# Nanobody contacts on a DUF4265 domain

A methionine in a loop of the target, a DUF4265 domain-containing protein from Gammaproteobacteria, meets four side chains of the starting nanobody. The site continues across a strand to a helix. All structures and binding changes here come from computer prediction, with no laboratory measurement.

Target: MIKDVSIVFPGEGLTTGCEVEEIGKDLYILREHPLMSDSAMYGDTIEAVEDSPGQIRFVKVVQESDSQMYDFILTKEIVESEQFKKLKVRLSDNNIFWQNDFGGCFTCFVPQGCSIDIEHEIKQIIT

Starting nanobody: DVQLQASGGGSVQAGGSLRLSCVASQNINDDTIGGWYRQVPGSQRERVALIFQDFINYAGSVEGRFTISRDNAKNSIYLQMNNLKPEDSAVYYCRAIIVFAYWGQGTQVTVSS

In silico complex, binder last:
Amino acid sequence: MIKDVSIVFPGEGLTTGCEVEEIGKDLYILREHPLMSDSAMYGDTIEAVEDSPGQIRFVKVVQESDSQMYDFILTKEIVESEQFKKLKVRLSDNNIFWQNDFGGCFTCFVPQGCSIDIEHEIKQIIT
Amino acid sequence: DVQLQASGGGSVQAGGSLRLSCVASQNINDDTIGGWYRQVPGSQRERVALIFQDFINYAGSVEGRFTISRDNAKNSIYLQMNNLKPEDSAVYYCRAIIVFAYWGQGTQVTVSS
């Protein structure tokens, strides 16, 4: 069952919203990247305990995503550019999850075996 | 290429203070994601502090004792460490995202009982 929850990360002193898929008691797949967390990422399966309705408390990652996470800080000019918009469409067409937050914060999750070199693609746009 | 130079480590007795500095070779600004991490041999590197715009976050183990700050005019990110404990002993690395992510070379902090 897919639902929106708040995830408390006690070790990080962080609570952030995240779409998750509940796959068993205290087991969730992250279907969104928990913003600003360093404990878990999009696609991870986590153990977490529900403390109240809609709030779960992170315990640990039980299975890591097969994706590599990439972070970028892009200017408004780049974010609004046609080159970047086309890149985002191409990423989506190839089932590569990405997230834009805070205007210029761009996060991309590239699966193993994917031929897209996201760092190269970004470098070409900013050059 | 961006280079980050970390400094300010050293040896102190428990209860002491140190201030770490990380100087970037390019301009930083409020949109730079800055952070401090630490690593003990045989363990994974853990984030102790993060700064991005007005957002500041600390690991629970250091909250109230450590303060991260940024001085854009000096291209620097700082970590003020107060009331140091032996378990704070580690190599401390700075990280900055300035388009791409970059790491400093690390600076050793040793806290004796």

Numbering is sequential along each chain, without an antibody scheme. Every change is in the nanobody and is made on the best design so far, initially the starting sequence.

## CDR3 along the strand and helix

The first mutant is Asp31→Gly/Ile97→Phe. Asp31 grazes the target's Ile73, while Ile97 rests on its strand residues Asp71, Phe72 and Ile73. The result is a large predicted loss, with no reliable binding pose. A ring may crowd the strand, or glycine may loosen CDR1.

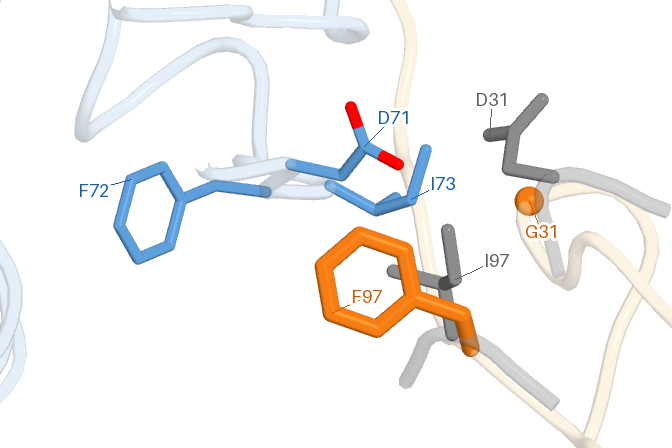
Asp31→Gly/Ile97→Phe overlaid on the earlier pose near Asp71, Phe72 and Ile73, with old side chains gray, new ones orange and target residues blue. Dashes in these pictures mark polar contacts in a single prediction; the text follows the consensus of the predictions, so the two can differ.

Asp31→Gly/Phe100→Ser pairs the same glycine with replacement of a ring that lies against the target's Phe72 and helix residues Glu119, Ile122, Lys123 and Ile126. The modelled interface deteriorates sharply, leaving no dependable pose. Serine would cover little of this patch, although the shared glycine could explain both losses.

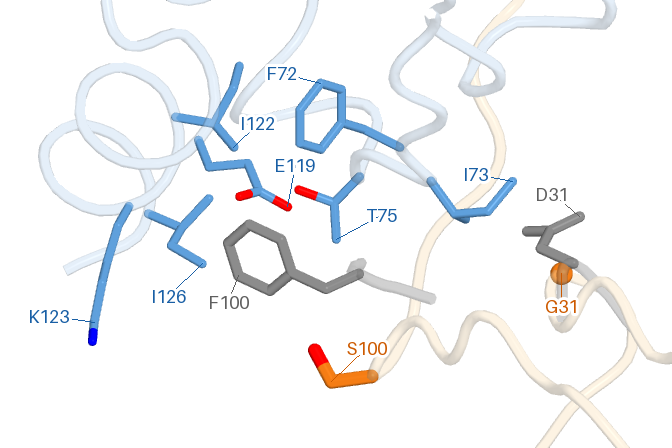
Asp31→Gly/Phe100→Ser overlaid on the earlier pose near target Phe72, Ile73 and the helix residues.

Arg95→Leu/Phe100→Leu replaces that ring and an arginine salt-bridged to the target's Asp71. This is predicted to be very damaging, and the placement becomes uncertain. Leucine cannot pair with a carboxylate, a plausible cause, though either change could contribute.

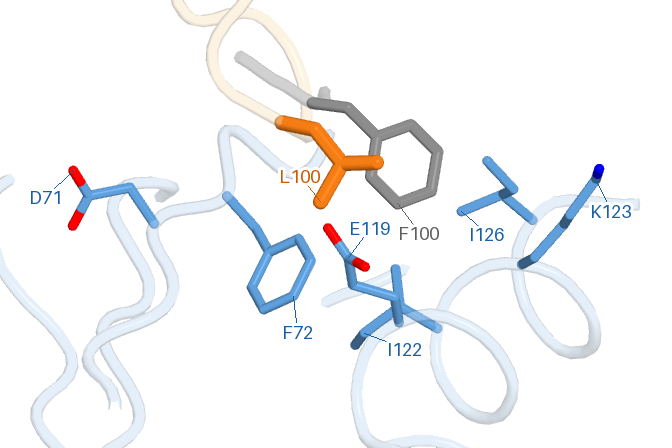
Phe100→Leu overlaid on the earlier pose near target Asp71, Phe72 and Ile122.

## CDR2 and the target's loops

In Asn57→Leu/Ala59→His, the old asparagine hydrogen-bonds to the target backbone at Glu12 and Gly13, and the alanine brushes Gly11 and Glu12. The modelled interface improves, making this the best design so far. Leu57 now packs against the target's Leu14, while His59 only skims Gly11. Nonpolar contact probably outweighs the lost hydrogen bonds, but neither change is tested alone.

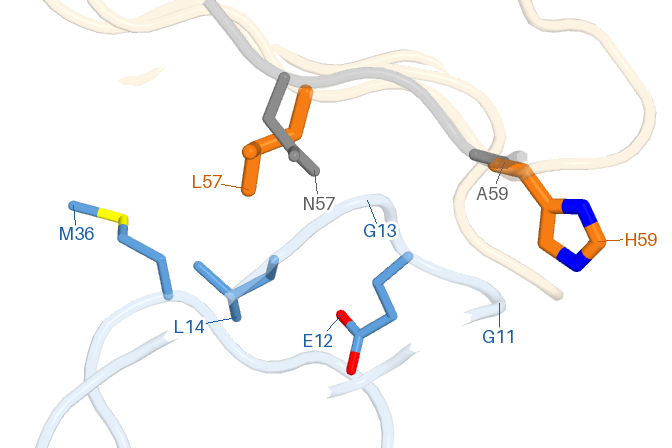
Asn57→Leu/Ala59→His beside target Gly11, Glu12, Gly13, Leu14 and Met36.

Leu50→Val shortens one of the side chains against the target's loop methionine, Met36. A predicted loss follows, so leucine stays. Valine still contacts Met36; perhaps it fits less snugly, but the contacts give no clear explanation.

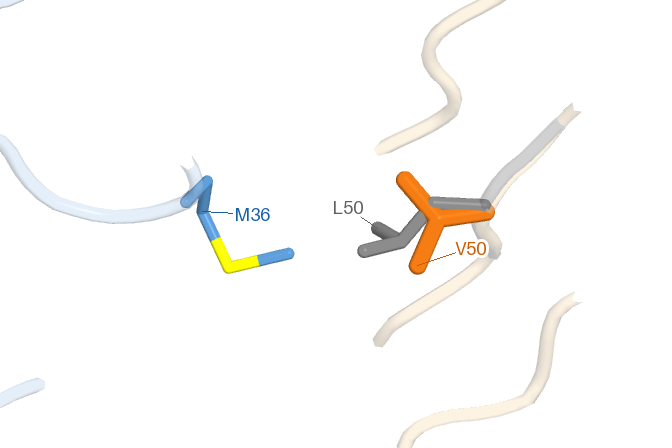
Leu50→Val beside target Met36.

Tyr58→His alters a residue in glancing contact with the target's Gly11, Glu12 and Gly13. It is predicted to be tolerated, with no real gain, and tyrosine is kept. Histidine still grazes Glu12 and Gly13, suggesting that this side chain contributes little.

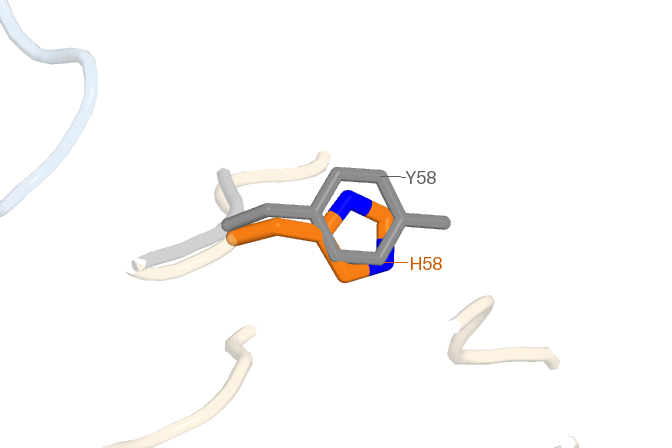
Tyr58→His, with no target residue near enough to be drawn.

## CDR3 and the surface around Asp71

His59→Glu/Phe100→Asn changes a residue skimming the target's Gly11 and the ring on its helix. The predicted loss is severe, with no credible pose. Asparagine may be too polar for the helix patch, and glutamate could be repelled by the target's Glu12.

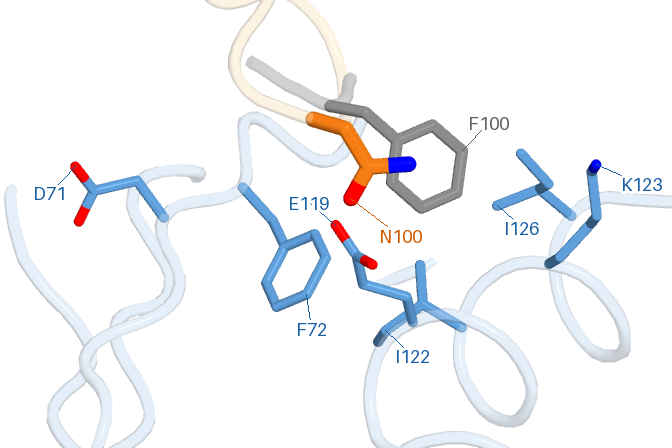
Phe100→Asn overlaid on the earlier pose near target Phe72, Ile122 and Ile126.

Ile98→Glu replaces a side chain that only brushes the target's Ile73. On its own it is predicted to be highly damaging, and no trustworthy pose remains. So light a contact does not explain this. Isoleucine may support CDR3's shape, or negative charge may be unwelcome facing an acidic target.

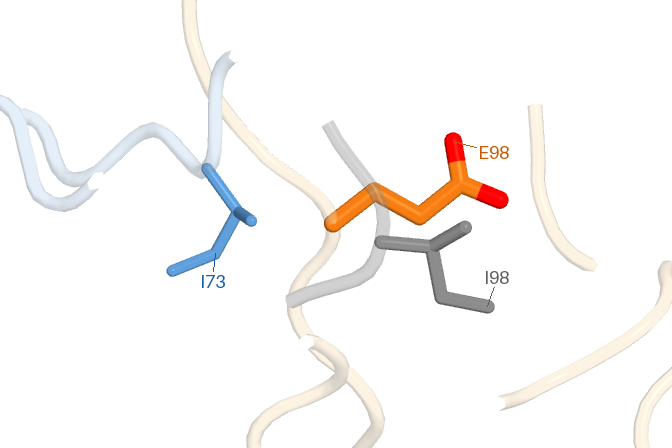
Ile98→Glu overlaid on the earlier pose near target Ile73.

Ile33→Arg/Tyr58→Asp replaces an isoleucine packed against the target's Ile73 and the tyrosine grazing its Gly11–Gly13 stretch. The modelled interface deteriorates. Arg33 lies against Met36 and forms a salt bridge with Asp71, while the nanobody's Arg95 loses its own. The arginines appear to compete for one partner, although Asp58, close to the target's Glu12, could also be costly.

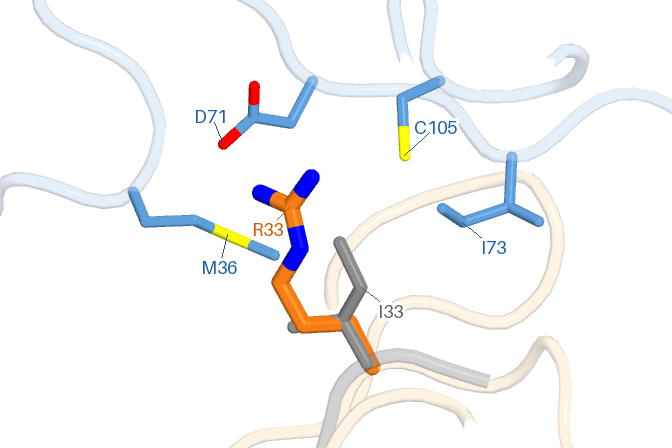
Ile33→Arg among target Met36, Asp71, Ile73 and Cys105.

## Side chains on the nonpolar patches

Phe52→Gly/Phe100→Thr removes two rings, one against the target's Met36, Phe102 and Cys105, the other against Phe72 and the helix. A large predicted loss results, without a convincing pose. Stripping nonpolar bulk from two patches at once is the likely reason.

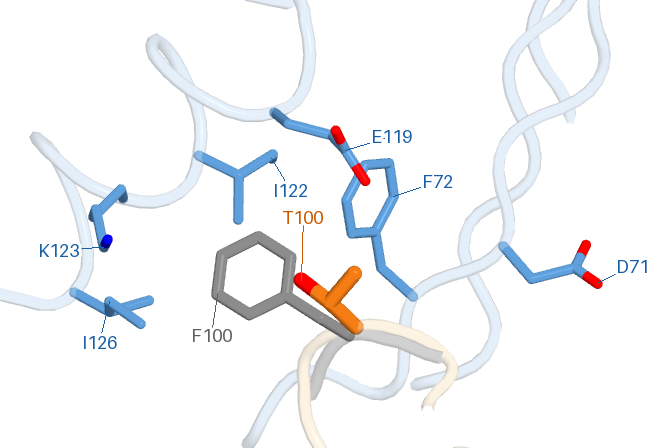
Phe100→Thr overlaid on the earlier pose near target Phe72, Glu119 and Ile122.

Leu57→Glu/Phe100→Tyr alters the contacts with the target's Leu14 and its helix. The modelled interface deteriorates badly, and the nanobody cannot be placed reliably. Glutamate is a poor partner for leucine, and tyrosine's hydroxyl may lack room; their effects cannot be separated.

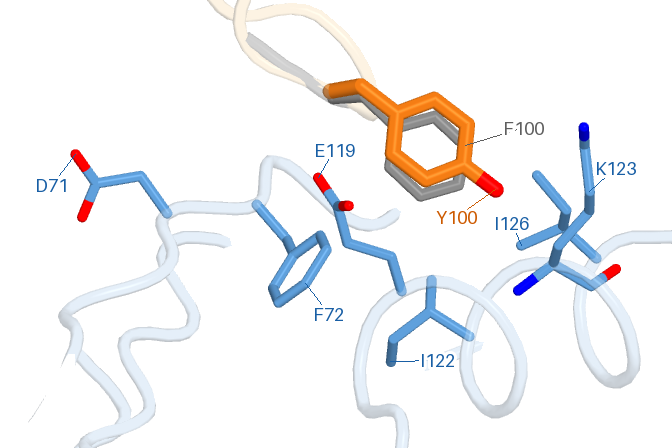
Phe100→Tyr overlaid on the earlier pose near target Phe72, Lys123 and Ile126.

Arg95→Lys/Phe100→His changes the partner of the target's Asp71 along with the ring on its helix. The pair is predicted to be strongly damaging, with the pose unresolved. Lysine keeps the charge but may lack arginine's reach and geometry, while histidine is more polar than phenylalanine.

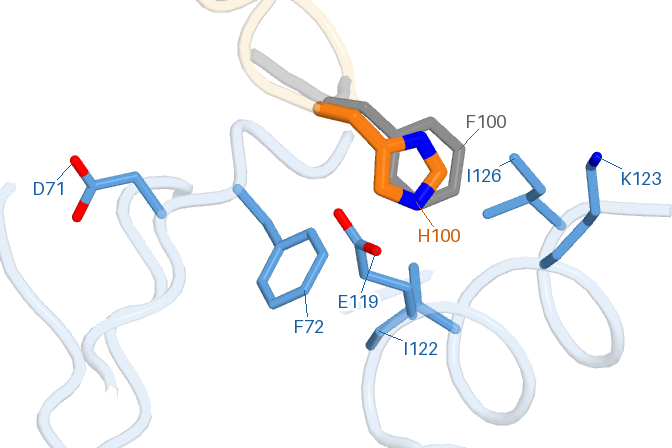
Phe100→His overlaid on the earlier pose near target Asp71, Phe72 and Ile122.

Phe52→Ala/Leu57→Ile replaces the ring on the target's Met36, Phe102 and Cys105 and the leucine on its Leu14. The outcome is a steep predicted loss and an uncertain pose. Losing the ring seems the larger disturbance, though isoleucine's branching could also matter.

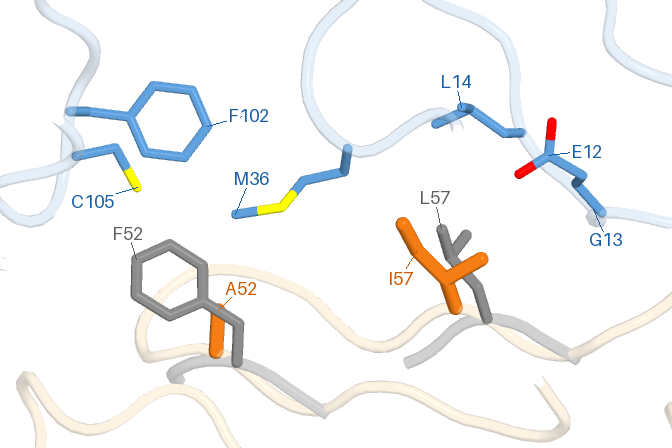
Phe52→Ala/Leu57→Ile overlaid on the earlier pose near target Leu14, Met36, Phe102 and Cys105.

Ile33→Gln/Phe55→Ile changes residues packed against the target's Ile73 and Met36, respectively. This is predicted to be advantageous and becomes the best design so far. Gln33 lightly touches both, Ile55 meets the target's Phe102, and the nanobody's Phe52 gains contact with Ile73. The pair may let that ring settle better, but the credit cannot be divided.

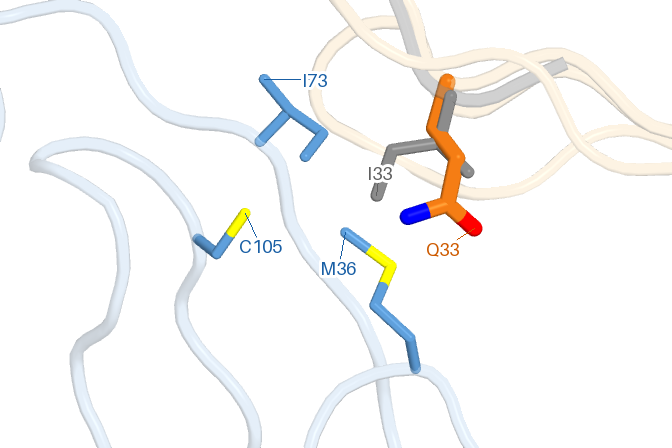
Ile33→Gln near target Met36, Ile73 and Cys105.

## The CDR3 contact with the helix

Phe100→Met, alone, replaces the ring on the target's Phe72, Glu119, Ile122, Lys123 and Ile126. It brings a predicted gain and is carried forward. Methionine keeps only Phe72, Glu119 and Lys123, but elsewhere Phe52 reaches the target's Gly103 and Ile55 reaches Met36. A flexible nonpolar chain may allow the whole nanobody to seat better.

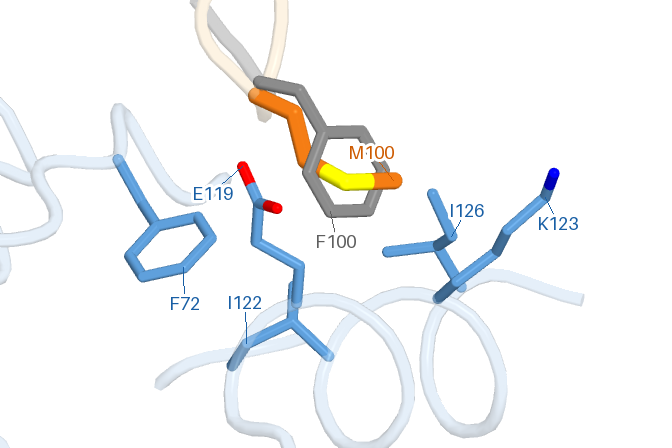
Phe100→Met against target Phe72, Glu119, Ile122, Lys123 and Ile126.

Val99→Pro/Met100→Ile changes that methionine and a valine that touches the target's Ile126 and shares a backbone hydrogen bond with Ile73. The modelled interface deteriorates, so neither change is kept. Proline preserves both contacts, while Ile100 retains Phe72 and Lys123 but loses Glu119. Shorter reach or a stiffer loop could be responsible.

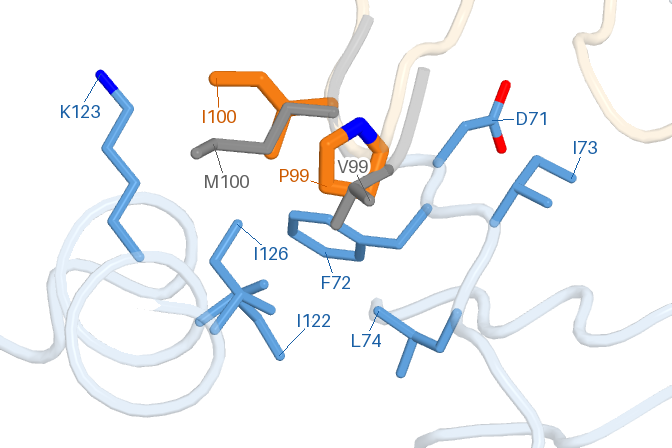
Val99→Pro/Met100→Ile beside the target's Asp71–Leu74 strand, Ile122, Lys123 and Ile126.

## What the site favors

The best design overall carries Ile33→Gln/Phe55→Ile/Asn57→Leu/Ala59→His/Phe100→Met. Its interface is modelled with confidence and is predicted to be far better than the starting one.

Final nanobody: DVQLQASGGGSVQAGGSLRLSCVASQNINDDTQGGWYRQVPGSQRERVALIFQDIILYHGSVEGRFTISRDNAKNSIYLQMNNLKPEDSAVYYCRAIIVMAYWGQGTQVTVSS

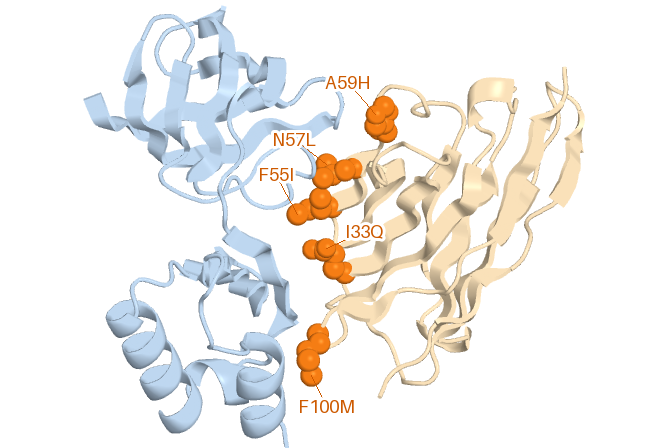
The final complex, with the target pale blue, the nanobody pale orange and side chains differing from the start as orange spheres.

The predictions favor nonpolar coverage of three target patches. Phe52 and Ile55 cover Met36 and Phe102, with the ring also reaching Ile73, Gly103 and Cys105. Leu57 covers Leu14. Ile97, Val99 and Met100 span the strand and helix. Methionine is the only replacement at position 100 tested alone, so the other substitutions there are inconclusive individually.

Polar contacts frame this packing. Arg95 pairs with the target's Asp71, Arg47 with Glu12 and Asp1 with Lys123, while Gly60 and Val99 form backbone hydrogen bonds with Gly11 and Ile73. The roles of Asp1, Arg47 and Gly60 are untested.

Single changes favor keeping Leu50 and Ile98, and suggest some freedom at position 58. Paired changes argue more tentatively against shrinking Phe52, replacing Arg95 or adding a rival arginine at position 33. New acidic side chains are best avoided, since every mutant introducing one shows a predicted loss.